# Shaping a minibinder for UPF0235 protein C7457_0138

Our target is UPF0235 protein C7457_0138, from Thermovibrio.

Target sequence: MLQVRRRKEGIEIEVKLQPKASRNRVEKVEAGRLKVKVTVPPEGGKANKALIELLSKELKVPKSSISIVSGQTSRVKRVLIEDIDFAYLQKKLGVEVEEIS

Starting minibinder: SILAELRRARSVVEREKEEVSEARRLARENPDKFGFLEPELIEARRSINRAKDELDDMIEATEEAEAQ

The two are predicted to dock like this:
Amino acid sequence: MLQVRRRKEGIEIEVKLQPKASRNRVEKVEAGRLKVKVTVPPEGGKANKALIELLSKELKVPKSSISIVSGQTSRVKRVLIEDIDFAYLQKKLGVEVEEIS
Amino acid sequence: SILAELRRARSVVEREKEEVSEARRLARENPDKFGFLEPELIEARRSINRAKDELDDMIEATEEAEAQ
Repeated sequence: MLQVRRRKEGIEIEVKLQPKASRNRVEKVEAGRLKVKVTVPPEGGKANKALIELLSKELKVPKSSISIVSGQTSRVKRVLIEDIDFAYLQKKLGVEVEEIS
Repeated sequence: SILAELRRARSVVEREKEEVSEARRLARENPDKFGFLEPELIEARRSINRAKDELDDMIEATEEAEAQ
């Protein structure tokens, strides 16, 4: 189950980002985190930009609704998605969620 | 310049987002009286985020065009 946190602005998830993959893809949930692959290299914020663009497409929300709130230089990132609820997240990602504190 | 005007427009949109976010905070502080506003303020913020995305895209395209 994807572990999610409720925030004032929306929902926060943990993402494990794998850069330099063969294709951009939202993968499965592993250890409570969303595994995401992107084709671009990690440096210069390229992987972070690609992550936001891919999530924006998958969730059908604006890129500006998505921010990386911690882990800017880490493969494990905390990502805030504004103005969605848990049911929307489950529907769009095809995953079950578990709220944590 | 066109780039300068687009950047100014983006700053206006960013300030607009701050205003809507503050209005939402105030509505949540008095939910009996103003809670009815929250769904509309959320939708307004989403619309503002879409506008910001469009401006960011236009700025990026203009920067690339001017570099050629």

Every structure and binding outcome here is a computational prediction, not an assay result.

## The binder's second helix and its neighbors

Trial 1 makes three edits together: R45W, K52W and D53N. On the target, Arg45 of the binder forms a salt bridge with Asp83. Binder Lys52 rests against target Ser64, while binder Asp53 nestles against target Pro62 and Lys63, hydrogen bonding to Ser64 and the Lys63–Ser64 backbone. Predicted binding is much weaker. No reliable bound arrangement emerges, so we cannot separate added bulk from lost charge. The starting sequence remains our working design.

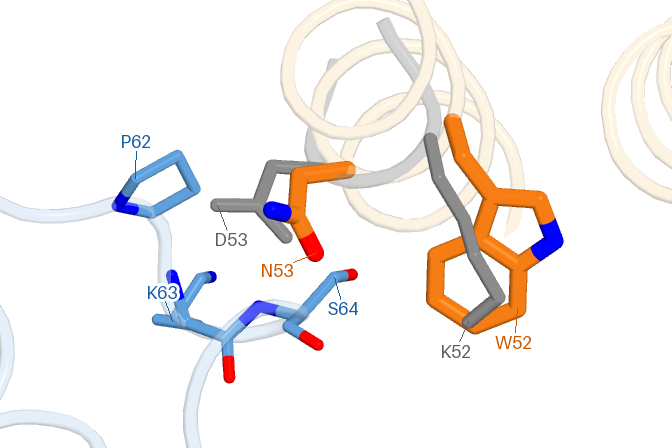
D53N and K52W overlaid on the earlier pose near target Pro62, Lys63 and Ser64, with old side chains gray, new ones orange and target residues blue. Dashes in these pictures mark polar contacts in a single prediction; the text goes by what most predictions agree on, which may be fewer bonds.

Trial 2 is I42Y, at a binder isoleucine that lies against target Asp83. This edit is expected to hurt. The tyrosine only grazes Asp83, and binder Arg46 loses its hydrogen bond to that residue's backbone, suggesting that the ring fits poorly here.

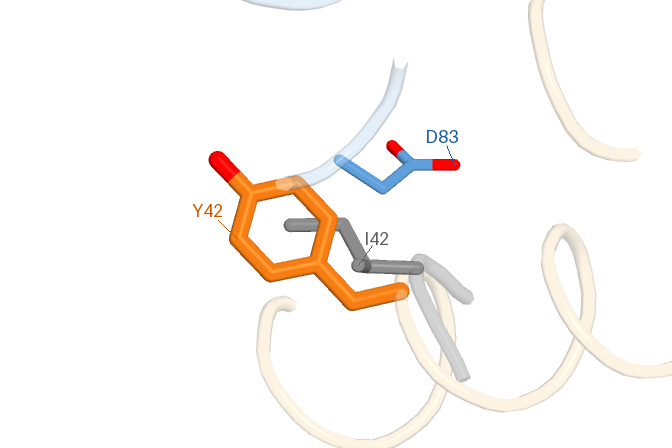
I42Y beside target Asp83.

In trial 3, R46N replaces that same arginine, the one bonded to the backbone of target Asp83. Predicted binding is weaker. The asparagine hardly reaches target Pro62, and hydrogen bonds disappear between binder Arg24 and target Lys8 and between binder Asn49 and target Ser65. A small polar side chain may cover too little of this surface.

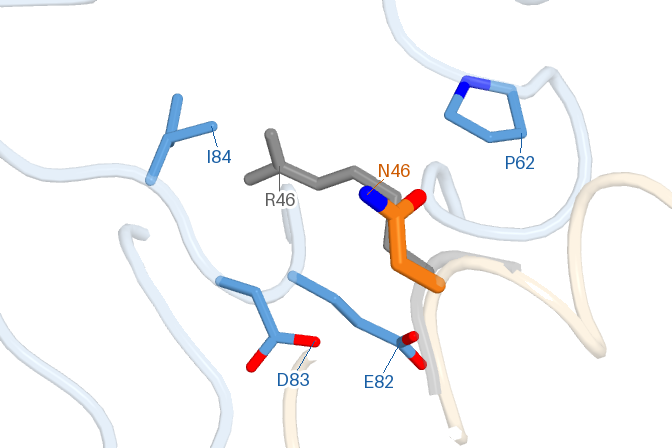
R46N near target Pro62, Glu82, Asp83 and Ile84.

Trial 4 brings N49F. Binder Asn49 sits against target Pro62 and Ser64 and hydrogen bonds to Ser65 and Glu82. The result is weaker predicted binding. Phenylalanine touches all these residues, but its ring cannot replace the amide's hydrogen bonds, which is the likely cost. Binder Arg24 also loses its bond to target Lys8.

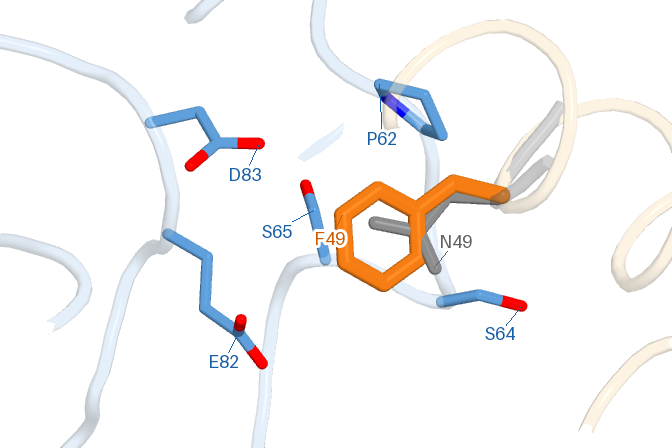
N49F among target Pro62, Ser64, Ser65 and Glu82.

## Around target Asp83 and Pro62

Trial 5 pairs R24S with I42T. From the first helix, binder Arg24 hydrogen bonds to the backbone of target Lys8 and forms a salt bridge with target Asp83, which binder Ile42 also touches. The pair is expected to hurt. Threonine keeps the Asp83 contact, but serine finds no lasting partner, although binder Arg28 now leans on target Lys8. Losing the salt bridge is a plausible cause.

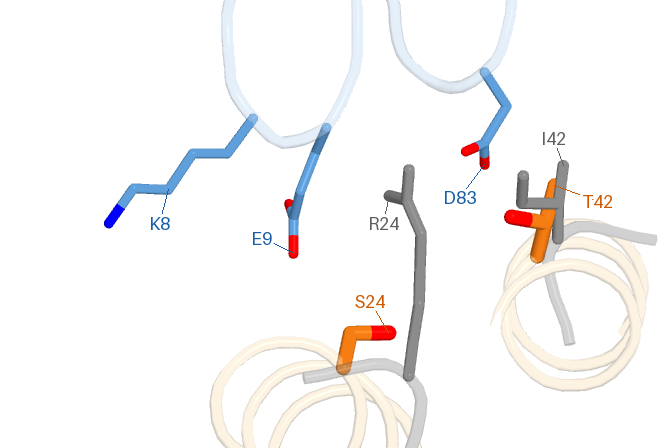
R24S and I42T with target Lys8, Glu9 and Asp83.

Trial 6 combines I42V and K52Y, where the binder touches target Asp83 and Ser64, respectively. Predicted binding comes out much weaker, with no dependable placement of the binder. Valine trims one side chain while tyrosine puts a ring on the other, but we have no contacts to say which matters.

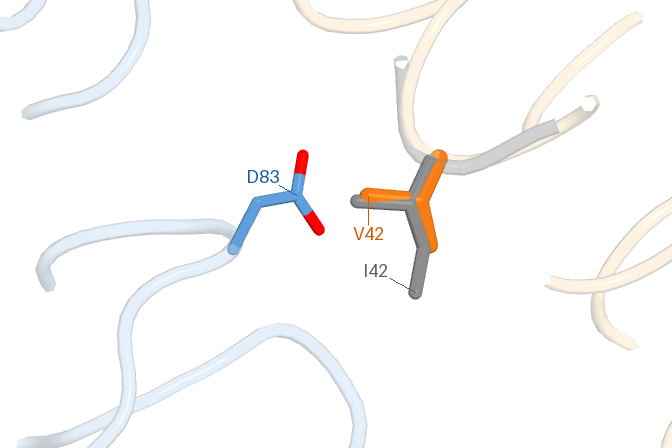
I42V next to target Asp83.

In trial 7, R45K and K52S change the binder arginine paired with target Asp83 and the lysine against target Ser64. These edits are expected to hurt greatly, and the complex becomes uncertain. Lysine preserves the charge at 45, so perhaps arginine's shape matters, or serine is too small at 52, or both.

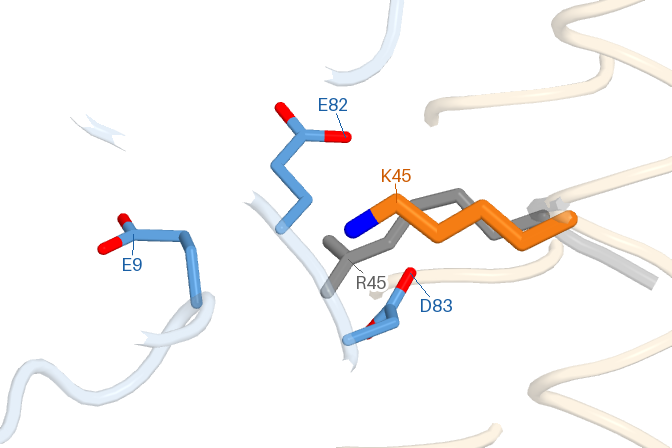
R45K near target Glu9, Glu82 and Asp83.

Trial 8 makes N49R and R50M. Both original binder residues touch target Pro62, and Asn49 also bonds to target Ser65 and Glu82. We get much weaker predicted binding and no trustworthy pose. Arginine may be too long for the asparagine's niche, though the methionine could contribute.

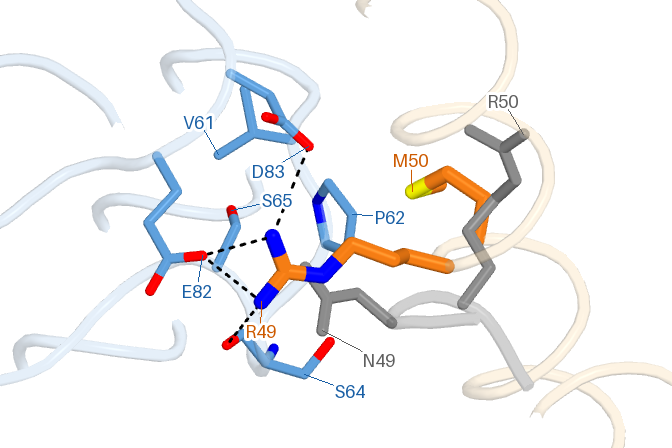
N49R and R50M around target Pro62, Ser64, Ser65 and Glu82.

Trial 9 is R45Q alone, at the binder's salt bridge to target Asp83. Predicted binding is far weaker, and the binder cannot be placed with confidence. Here a single edit is responsible. Glutamine is polar but neutral, so this acidic patch probably needs arginine's charge, its reach, or both.

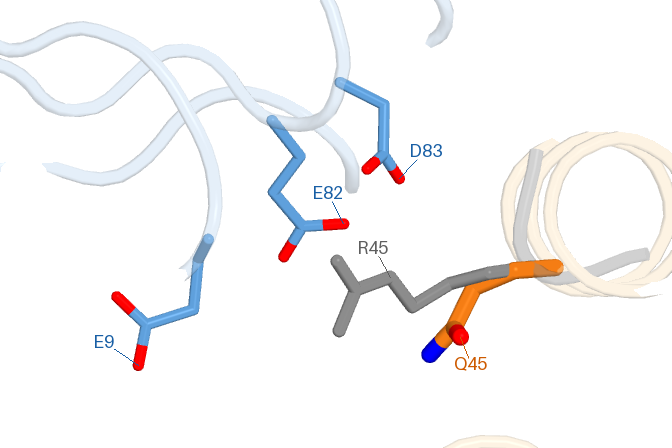
R45Q facing target Glu9, Glu82 and Asp83.

Trial 10 applies I42A, R45Y and R46K to binder residues that all meet target Asp83, through packing, a salt bridge and a backbone hydrogen bond, respectively. The combination is expected to hurt badly. No convincing complex forms. Removing Arg45 could be enough to explain that, given trial 9.

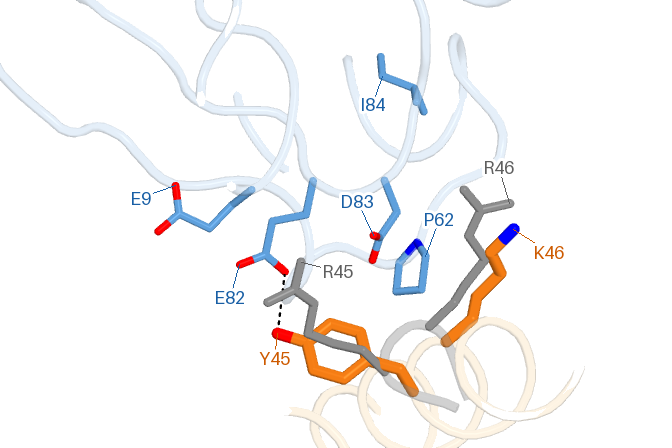
R45Y and R46K near target Glu9, Pro62, Glu82 and Asp83.

## Along target Pro62 to Ser64

Trial 11 combines R28E, R50D and D53N. Binder Arg28 bonds to the backbone of target Lys8, binder Arg50 touches target Pro62, and binder Asp53 bonds to the target's Lys63–Ser64 backbone. Predicted binding is much weaker, leaving the pose unresolved. Aspartate suits the exposed backbone NH groups at the start of a helix, so neutral asparagine may hold on less well, but either charge reversal could also be responsible.

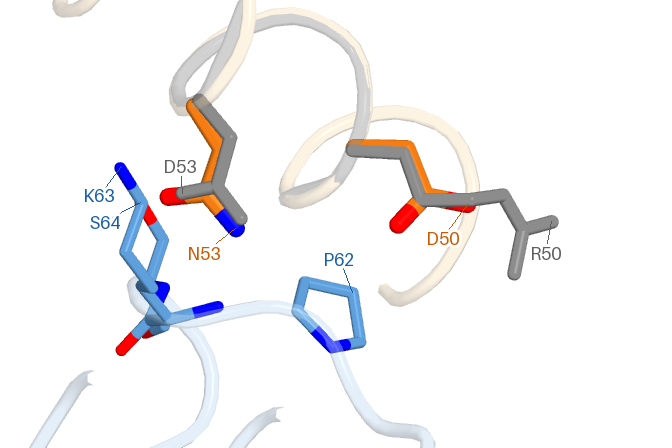
D53N and R50D superimposed on the earlier pose, with target Pro62, Lys63 and Ser64.

Trial 12 makes R50Y, D56N and E60R. Binder Arg50 lies on target Pro62, binder Asp56 brushes target Ser64, and binder Glu60 forms a salt bridge with target Lys49. Predicted binding is about unchanged, and the working design stays. Tyrosine and asparagine keep the old contacts, while the new arginine puts positive charge beside target Lys49. Either that salt bridge matters little, or the other edits offset its loss.

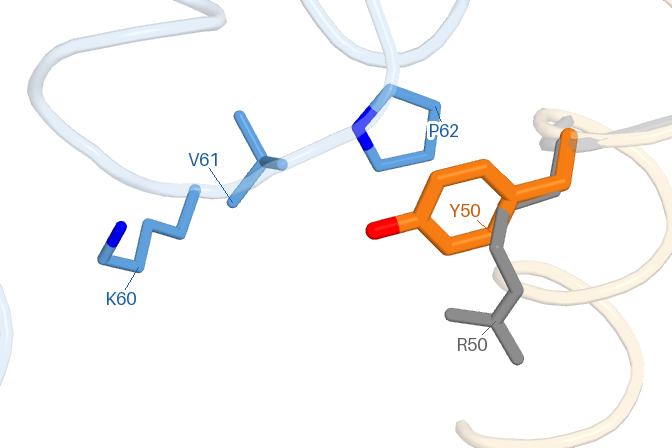
R50Y beside target Lys60, Val61 and Pro62.

Trial 13 pairs R45L with D53A, at the binder's salt bridge to target Asp83 and its hydrogen bonds to target Lys63 and Ser64. This is expected to hurt severely. No reliable pose remains, plausibly because neither nonpolar side chain can make those interactions. With Arg45 gone too, we cannot judge the share due to Asp53.

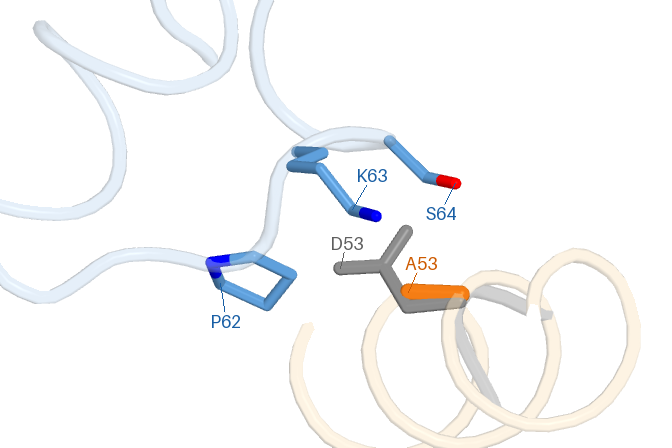
D53A overlaid on the earlier pose beside target Pro62, Lys63 and Ser64.

Trial 14 is A51T, at a binder alanine with no consistent target contact. Predicted binding is stronger, and Thr51 enters the working design. Threonine makes no regular contact either, so the interface does not explain the gain.

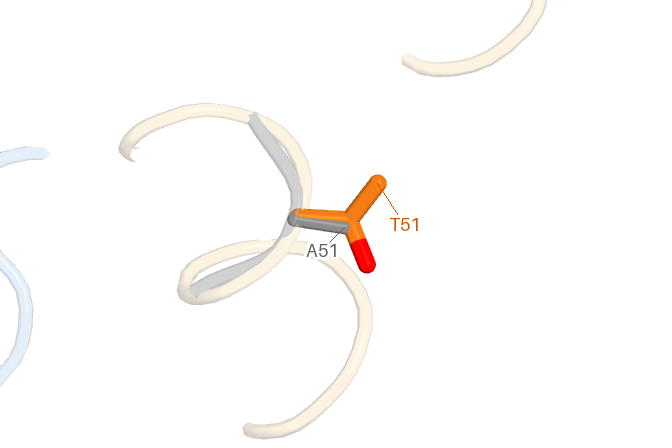
A51T, with no target residue close enough to draw.

Trial 15 brings R50L, K52L and D56N. Binder Arg50 rests on target Pro62, and binder Lys52 on target Ser64, which binder Asp56 just skims. Together they are expected to help, and all three join the working design. The new side chains keep the same partners. Meanwhile, binder Arg46 shifts its packing from target Asp83 to Pro62, and binder Arg24 loses its bond to target Lys8. Leucine favors helices and may supply this packing without an unneeded charge, though no edit earns the credit alone.

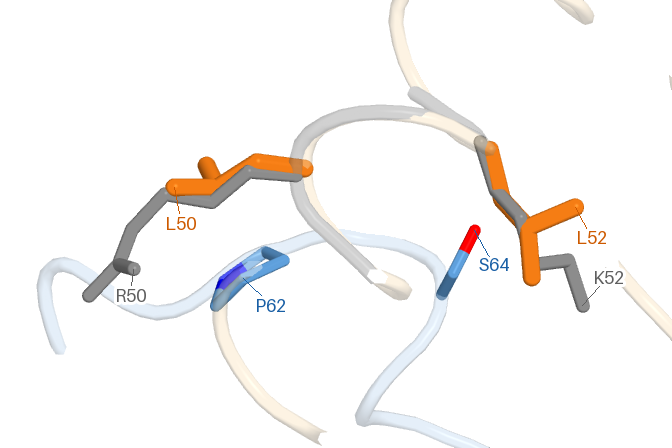
R50L and K52L with target Pro62 and Ser64.

## Across both binder helices

Trial 16 makes R28E, R46D and N49L. Binder Arg28 bonds to the backbone of target Lys8, and binder Arg46 touches target Pro62. Binder Asn49 now lies against target Pro62, Ser64 and Ser65 and bonds to Glu82. Predicted binding turns far weaker, with no credible docking arrangement. Added negative charge near an acidic surface and the loss of the amide are both reasonable suspects.

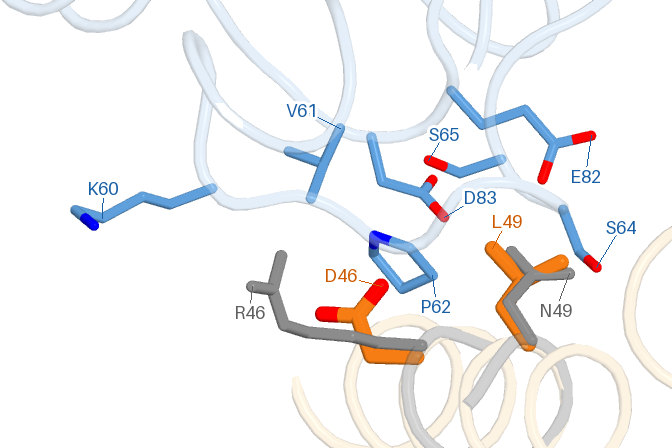
N49L and R46D placed on the earlier pose near target Pro62, Ser64, Ser65, Glu82 and Asp83.

Trial 17 combines S21T and R46H. Binder Ser21 has no regular target partner, while binder Arg46 leans on target Pro62. We see stronger predicted binding, and the working design takes both edits. Threonine lightly touches target Glu9, histidine stays against Pro62, and binder Arg45 loses a hydrogen bond to the Glu9 backbone. The histidine ring may suit the proline surface, but its effect cannot be separated from the threonine's.

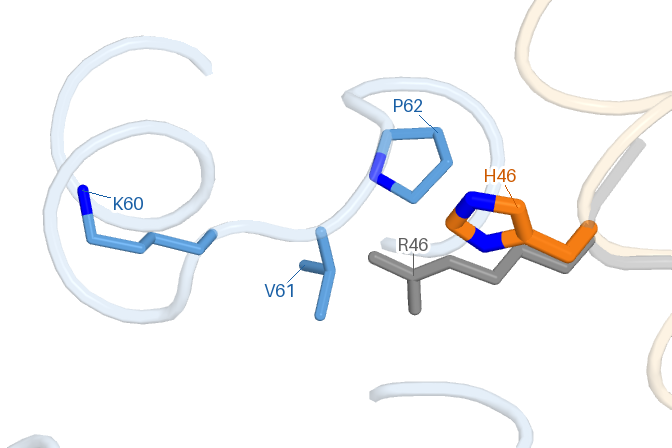
R46H beside target Lys60, Val61 and Pro62.

Trial 18 is E5R, at a glutamate in the binder's first helix that has no lasting target contact. The edit is expected to hurt, and it is not kept. Arginine also finds no partner, so contacts leave this result unexplained.

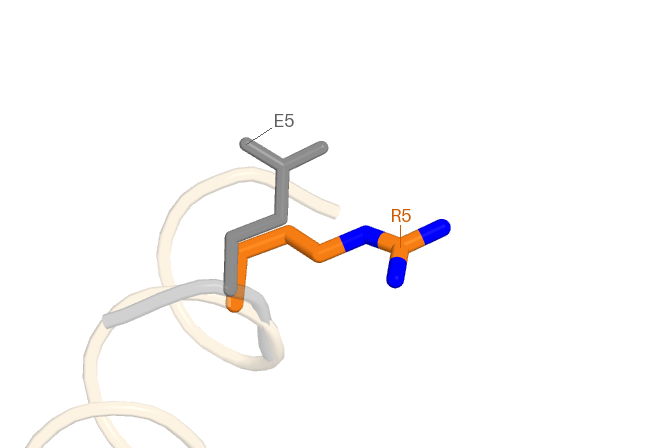
E5R, with no target residue near enough to show.

## What this target wants

The best design overall comes from trial 17 and carries S21T, R46H, R50L, A51T, K52L and D56N. Its predicted binding is much stronger than the starting design's, and its interface is modelled with confidence.

Final sequence: SILAELRRARSVVEREKEEVTEARRLARENPDKFGFLEPELIEARHSINLTLDELNDMIEATEEAEAQ

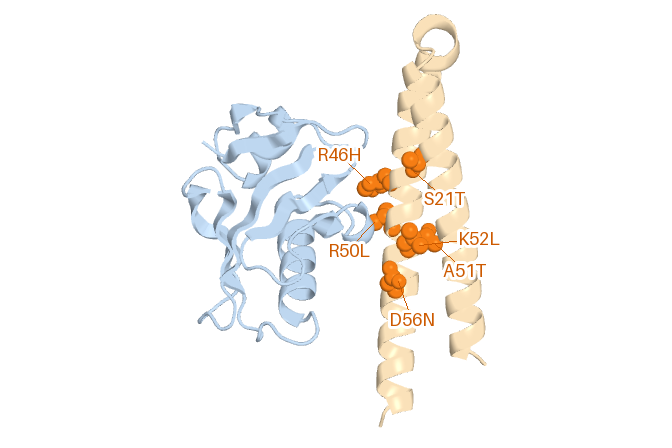
The whole final complex, with the target pale blue, the binder pale orange and side chains that differ from the start as orange spheres.

So what do the predictions favor? First, they favor positive side chains facing the target's acidic patch. Binder Arg45 forms salt bridges with target Glu9, Glu82 and Asp83, supported by binder Arg24 and Lys17. Every variant lacking Arg45 has much weaker predicted binding.

Second, they favor compact polar groups along target Pro62 to Ser65. Binder Asn49 fits here while bonding to target Glu82, and binder Asp53 holds the target backbone, although it is never edited alone. Nearby, binder Asp57 and Glu60 pair with target Lys63 and Lys49, respectively; the former is untested and the latter may be dispensable.

Third, they favor moderate-sized packing residues on the binder: Ile42 against target Asp83, His46 and Leu50 against target Pro62, and Leu52 against target Ser64. Binder Thr51 is expected to help without a steady contact.

The predictions argue against tyrosine at binder position 42, asparagine at 46, phenylalanine at 49 and arginine at 5. More tentatively, because the evidence comes from combined edits, they discourage aromatic rings at 52 and acidic side chains at 28, 46 and 50.